Mutations in a minibinder directed at a META domain-containing protein

Target, a META domain-containing protein from Rhodobacterales (possibly one domain of it): MRLFPLVLIAALAGCVGGKGMSGYDANTVFRLIGLDSAPFTARATIQFAEDGRVTGQAPCNSYFAAQTAPYPAFNVENIGATRMACPDLAAETQFFTALQSMSRSEVLGDTLILRNDAGREMVFKAGD

Starting binder, 73 residues: QNYADYFEALYDYYKQKEENGEDFPEDAERQAKQFGEDTLQELGDPDDEEARQATLRFLDLLDLIRRLRRRRQ

This is the structural model for those sequences.
Amino acid sequence: MRLFPLVLIAALAGCVGGKGMSGYDANTVFRLIGLDSAPFTARATIQFAEDGRVTGQAPCNSYFAAQTAPYPAFNVENIGATRMACPDLAAETQFFTALQSMSRSEVLGDTLILRNDAGREMVFKAGD
Amino acid sequence: QNYADYFEALYDYYKQKEENGEDFPEDAERQAKQFGEDTLQELGDPDDEEARQATLRFLDLLDLIRRLRRRRQ
């Protein structure tokens, strides 16, 4: 059926500058490597679904959220996460708090940078 | 290690911005440069050599970009 070509077109659109219908490549997982000009050592990832949902792994928990601003704006709301306790919970709080404060997004090659007007910055690298 | 990954990502970002002829936020670039310079002062130990090299490579790129932009004036 011709809907199969639409799925293919969506995949190709996701490859145009690394962005799909949400403005991001749905197949790319970005790992957080820097937060506010410092390395981030705990595991944190973000992935953008084609329908505007966000999913990922935070230092202790898997999570999901709503992306409510189109690229290159950024806004994440309604973070829901599993409730596992682990030694990295403070880093997880830092990750979620920073993520909710971001208002601009830039994807260039394999790098995603989130920024806000307060001068905060999150640097992610594509991988896994 | 994590410093190396961080400055390698910044290197890739600014290199691609310059190759594409695109602007970048000057405040963000200044902050990244300052962080790189501060990191070099802190990474004096031999065990930090990979991170030190990544940081130096990044700072060298920023210096090159600045020189290239001055030539275009």
């Amino acid at each position: 059926m011709r809907l199969f070509p639409l799925v293919l077109i969506a995949a190709l659109a996701g490859c145009v500058g690394g962005k799909g219908m949400s403005g991001y490549d749905a197949n790319t997982v970005f790992r957080l490597i820097g937060l506010d000009s410092a390395p981030f050592t705990a595991r944190a990832t973000i992935q953008f679904a084609e329908d505007g949902r966000v999913t990922g792994q935070a230092p202790c928990n898997s999570y999901f959220a709503a992306q409510t601003a189109p690229y290159p704006a950024f806004n994440v709301e309604n973070i829901g996460a599993t409730r596992m306790a682990c030694p990295d919970l403070a880093a997880e709080t830092q990750f979620f708090t920073a993520l909710q404060s971001m208002s601009r997004s830039e994807v260039l090659g394999d790098t995603l940078i989130l920024r806000n007007d307060a001068g905060r910055e999150m640097v992610f690298k594509a991988g896994d | 290690q994590n410093y190396a990954d961080y400055f390698e990502a910044l290197y890739d970002y600014y290199k691609q911005k310059e190759e594409n002829g695109e602007d970048f936020p000057e405040d963000a670039e200044r902050q990244a440069k300052q962080f790189g310079e501060d990191t070099l002062q802190e990474l004096g130990d031999p065990d930090d050599e990979e991170a030190r090299q990544a940081t130096l490579r990044f700072l060298d790129l920023l210096d090159l970009i600045r020189r290239l932009r001055r030539r275009r004036q």

The site is a stretch of the target's β-strands and adjoining loops. In the starting model, binder helix 1 runs from target P39 and T41, across I33 and V123, to L108 and I113, with charged target residues such as E106 and K125 nearby. A binder loop and helix 2 add contacts at target R115 and around S37. All structures and outcomes here are computed, and no statement about binding comes from a measurement. Mutations are always in the binder, and each trial is compared with the reference, the best design up to that point.

Trial 1, Y3L, is predicted to be harmful. Binder Y3, early in helix 1, rests against target P39, whereas the leucine variant cannot be placed reliably on the target. Aromatic rings stack well on proline, and a branched aliphatic side chain may be a poor substitute. The starting design remains the reference.

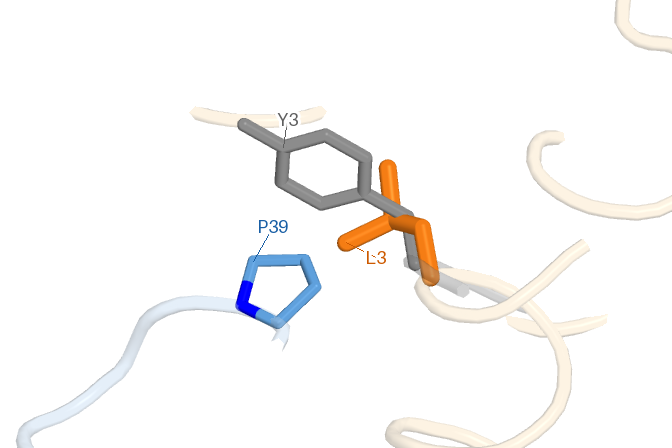
Y3L beside target P39, with the old side chain in gray, the new one in orange and target residues in blue. Each close-up shows one of several predicted models, with close polar atoms joined by dashes; only those that persist from model to model count as bonds in the text.

Trial 2, D5F, is disfavored by the calculation. In helix 1, binder D5 forms a salt bridge with target R31. Phenylalanine cannot supply that charge pairing, which may be why the variant has no dependable binding mode. The mutation is dropped.

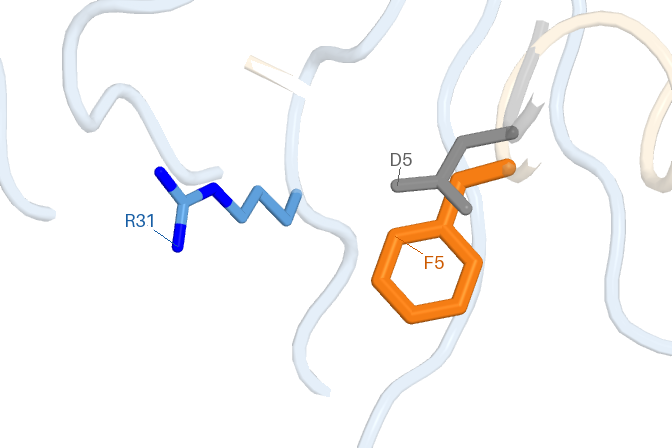
D5F and target R31.

In trial 3, E22L, the modelled interaction gets weaker. Binder E22, in the loop, lies close to the like charge of target E106. Leucine removes that charge, yet the complex becomes uncertain, and the contacts do not explain why. E22 stays in the reference.

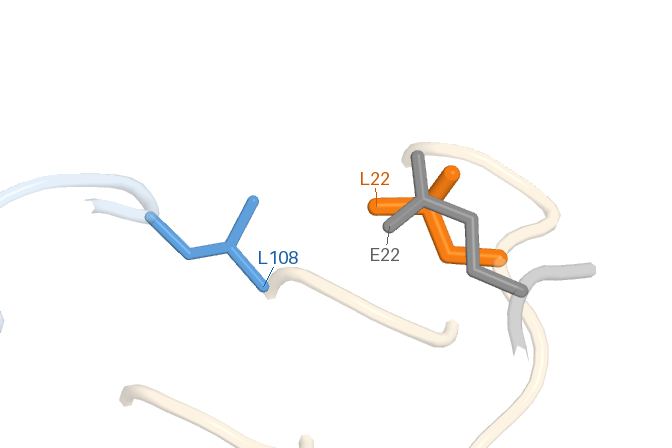
E22L and target L108.

Trial 4 combines D12R with F35V and is predicted to be harmful. In helix 1, binder D12 pairs with target K125; arginine pairs with target D110 instead, but brings a positive charge near K125. In helix 2, binder F35 covers target S37, A38 and P39, of which valine keeps only S37. Binder Y6, L10 and Y13 gain contacts with target P39, V123 and T111, respectively, while binder P25 leaves target R115. The cost cannot be assigned to either mutation, and neither is kept.

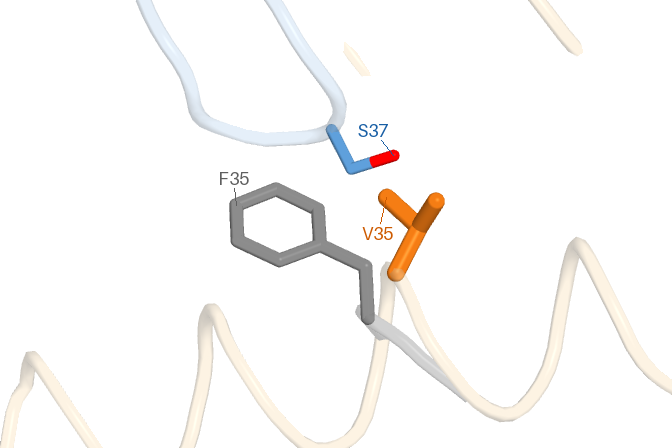
F35V and target S37, with the old binder laid onto the new pose.

Trial 5, N20E, is disfavored by the calculation. Binder N20, in helix 1, only grazes target L108, and with glutamate the model settles on no clear arrangement. An added negative charge may sit poorly beside a hydrophobic residue and in the neighborhood of target E106. The reference is unchanged.

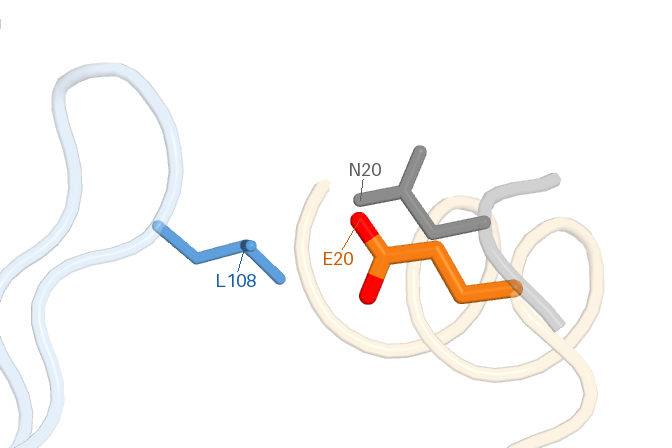
N20E and target L108.

Trial 6 combines P25D with Q31R, and the modelled interaction gets stronger. In the loop, binder P25 lies against target R115, while aspartate makes only glancing contact with target R104 and R115, though its charge complements both. In helix 2, binder Q31 scarcely reaches target G119; the longer arginine lies against it and hydrogen-bonds to its backbone, which glycine leaves accessible. Either change could account for the gain. The double mutant becomes the reference.

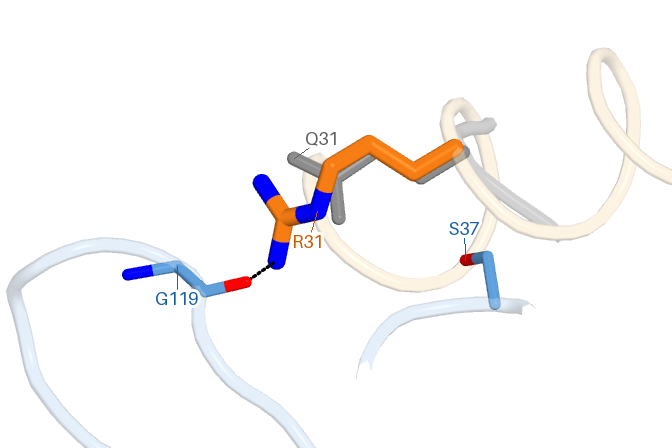
Q31R with target S37 and G119.

Trial 7, E22P with F35I, is predicted to be harmful. Proline takes the binder's charge away from target E106 but makes no lasting contact of its own. Isoleucine keeps target S37 and gives up A38 and P39. Binder Y13 gains target T111, but binder R31 loses its hydrogen bond and packing at target G119. That loss may matter, although the two mutations cannot be separated. Both are discarded.

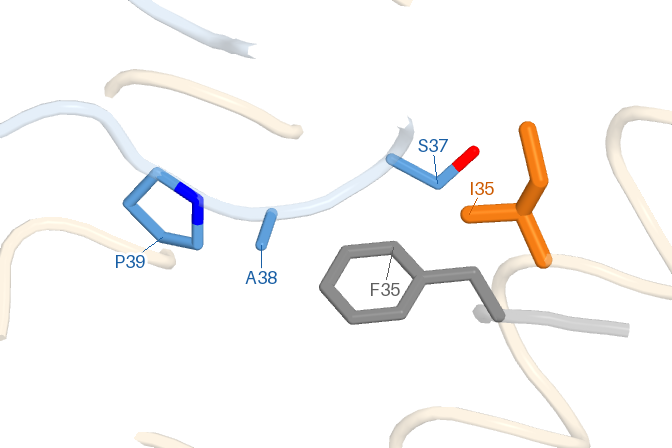
F35I with target S37, A38 and P39.

Trial 8, A28N, weakens the modelled interaction. Binder A28, in helix 2, sits against target R115, which asparagine hardly contacts. Binder R31 also comes away from target G119, suggesting that a larger, polar side chain disturbs the seating of this helix. Alanine is retained.

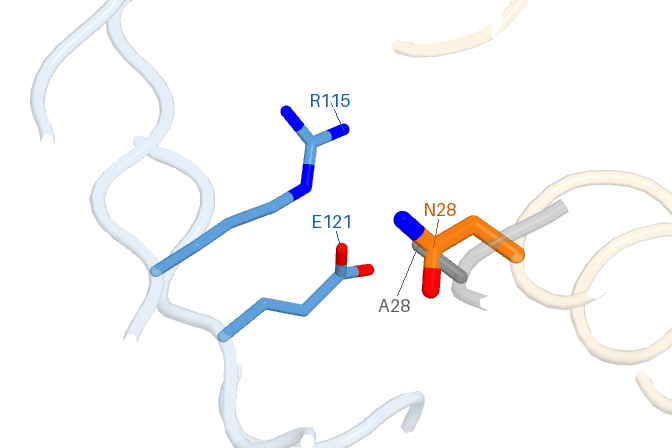
A28N with target R115 and E121.

Trial 9, E22M, is favored by the calculation. Methionine removes the like charge near target E106 and packs against target L108. Charge removal is probably not the whole explanation, since leucine, tried on the starting design, and proline, tried alongside F35I, bring no gain. The flexible, unbranched methionine may be better able to reach L108 from the loop. This variant is the new reference.

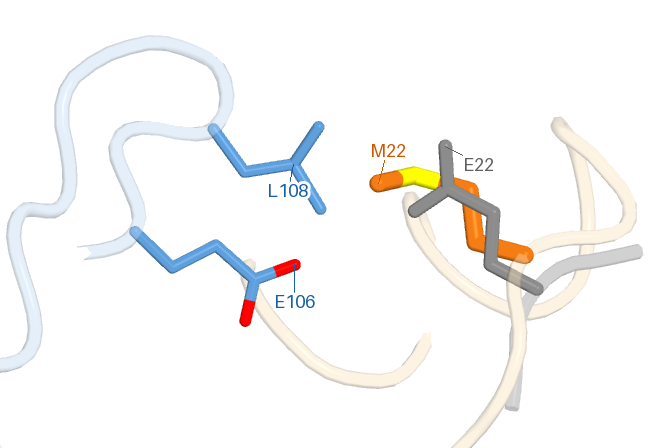
E22M with target E106 and L108.

Trial 10, Y6E, is predicted to be very harmful. Binder Y6, in helix 1, lies over target G34 and V123, and the glutamate variant has no credible docked position. A broad ring can cover the flat surface left by a glycine and meet the neighboring valine, whereas a carboxylate would be costly to bury there. Y6 is kept.

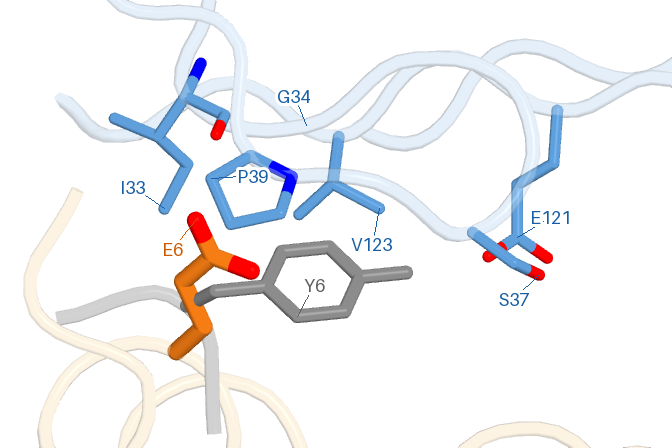
Y6E with target I33, G34, S37, P39, E121 and V123, the variant laid onto the earlier design's pose.

Trial 11, D12E, is predicted to be harmless, with no clear gain. In the reference, binder D12 bridges to target K125 but also lies near the like charge of target D110. Glutamate holds neither contact steadily, and binder F35 picks up target P39. Losing an attraction and a repulsion together may roughly balance out. The reference keeps D12.

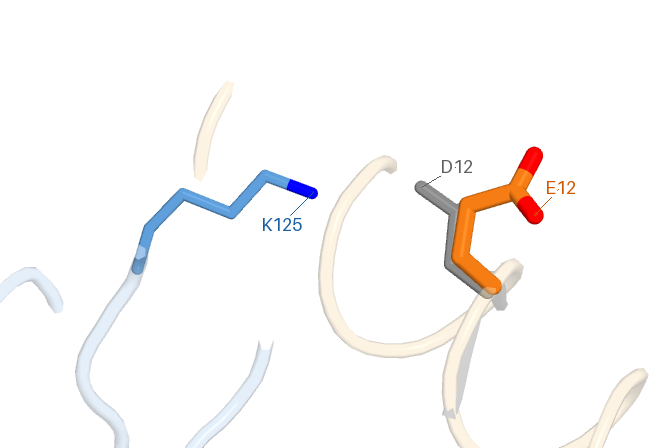
D12E and target K125.

Trial 12, Y6Q, is strongly disfavored by the calculation. The tyrosine's packing on target G34 and V123 again gives way to an unresolved complex. Glutamine is neutral, so the outcome with glutamate is unlikely to reflect charge alone; the loss of the large aromatic surface fits both results. The mutation is not carried forward.

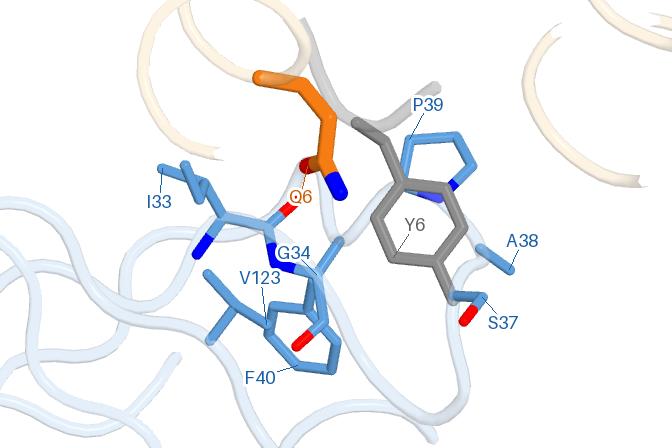
Y6Q with target I33, G34, S37, A38, P39, F40 and V123.

With Y3E in trial 13, the modelled interaction gets weaker. Glutamate still touches target P39 and binder N2 gains target T41, but a salt bridge between binder D25 and target R104, at the far end of the site, is lost. Taken with Y3L, this suggests that P39 is better served by a ring than by contact alone. Y3 remains.

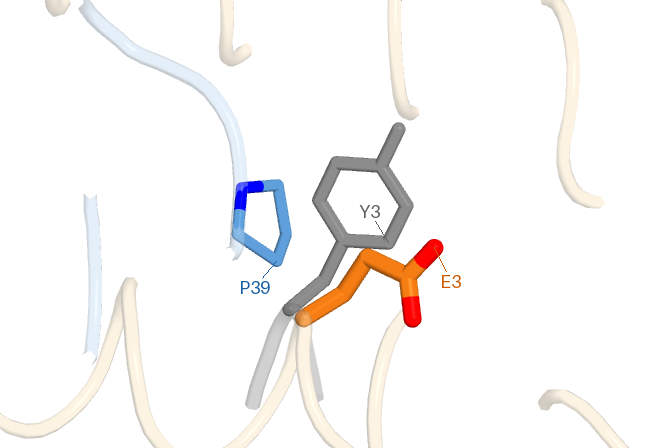
Y3E and target P39.

Trial 14, F35A, is predicted to be helpful. In the current reference, the packing of binder F35 is confined to target S37, and alanine preserves that contact while binder N2 gains target P39 and T41. Removing bulk may let the start of helix 1 settle against this target loop. Valine and isoleucine also shrink the position, but they are β-branched, less suited to a helix, and tested only with other mutations. F35A joins the reference.

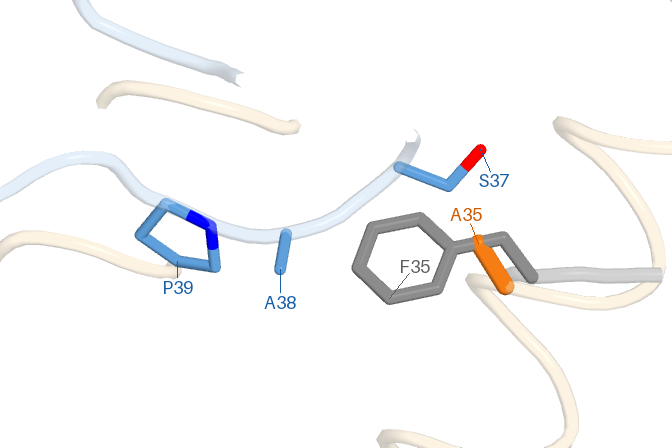
F35A with target S37, A38 and P39.

Trial 15, Q16W, is disfavored by the calculation. Binder Q16, in helix 1, lies against target L108, and tryptophan keeps this contact and extends to target G109. The contacts do not account for the result, but they show that covering more of the target need not improve predicted binding. Glutamine stays.

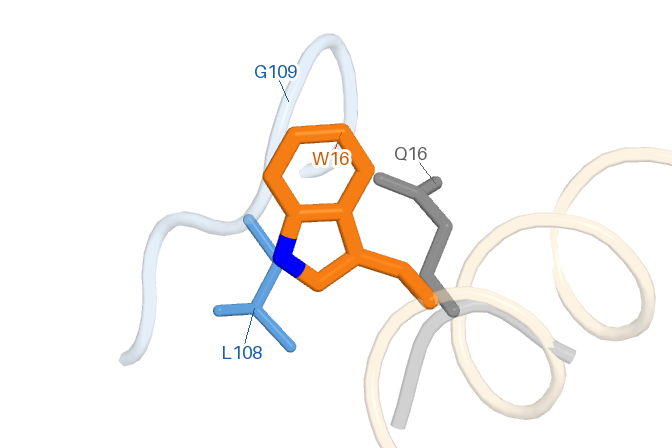
Q16W with target L108 and G109.

Trial 16, A28D, is predicted to be harmful. Aspartate maintains the alanine's packing on target R115 and adds a salt bridge to it. As with asparagine, a larger polar group may fit poorly at this close approach, and the cost of shedding its water could outweigh the charge pairing. The reference retains A28.

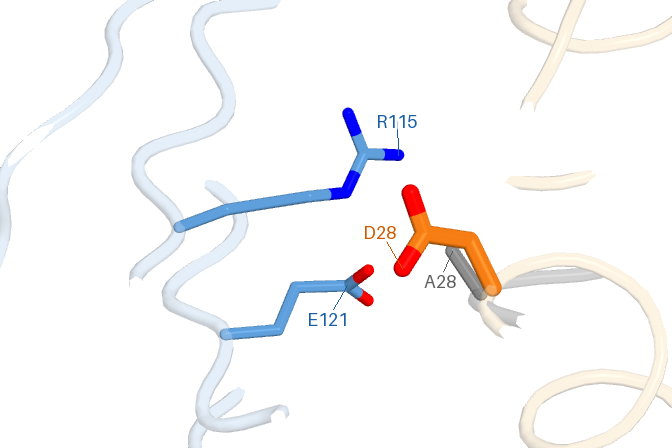
A28D with target R115 and E121.

In trial 17, D25W, the modelled interaction gets much weaker. Binder D25 lies at the fringe of target R104 and R115, and with tryptophan no trustworthy complex emerges. Such light contacts explain little, but the mutation both removes a complementary charge and puts a bulky ring into a loop, and either could contribute. It is not adopted.

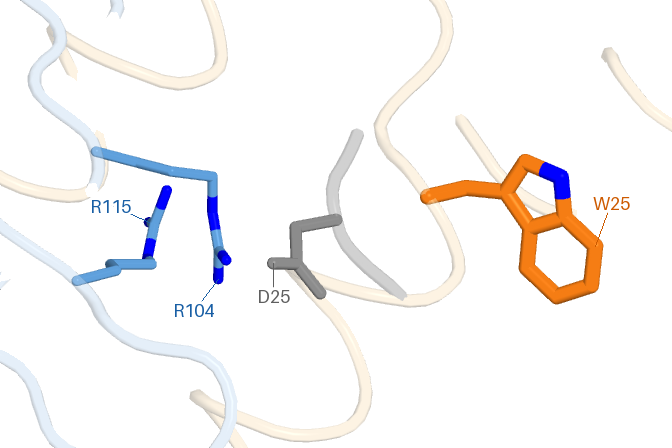
D25W with target R104 and R115, the variant laid onto the earlier design's pose.

The best design is the reference established in trial 14, carrying E22M, P25D, Q31R and F35A. The calculation favors it by a wide margin over the start, and its interface is predicted with confidence.

Final binder: QNYADYFEALYDYYKQKEENGMDFDEDAERRAKQAGEDTLQELGDPDDEEARQATLRFLDLLDLIRRLRRRRQ

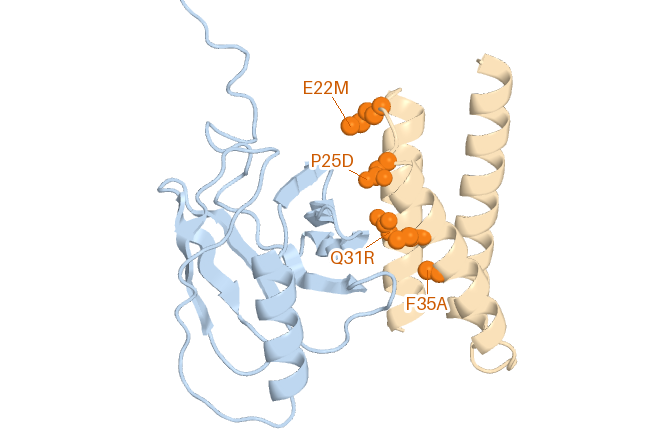
The final complex, with the target in pale blue, the binder in pale orange and side chains that differ from the start as orange spheres.

Against this target, the predictions favor aromatic side chains on helix 1, above all binder Y6 over target G34, S37 and V123, and also binder Y3 on target P39. Binder Y13 hydrogen-bonds to target E106 and R115 and packs on L108, T111 and I113, while binder K17 pairs with target E106; both look central, though neither is tested by mutation. Around target L108, the models prefer glutamine to tryptophan at binder position 16 and a flexible, hydrophobic methionine at 22. On helix 2 they favor alanine at 28 and 35, facing target R115 and S37. Aspartate at binder position 25 and an arginine at 31 that reaches the backbone of target G119 are favored as a pair. Binder D5 appears worth keeping, whereas position 12 accepts either acidic residue.

The predictions argue against replacing the tyrosines at binder positions 3 and 6, and against larger polar groups at 28, glutamate at 20, leucine at 22 and tryptophan at 25. An extra salt bridge or a wider contact surface is not, on its own, enough to strengthen the modelled interaction.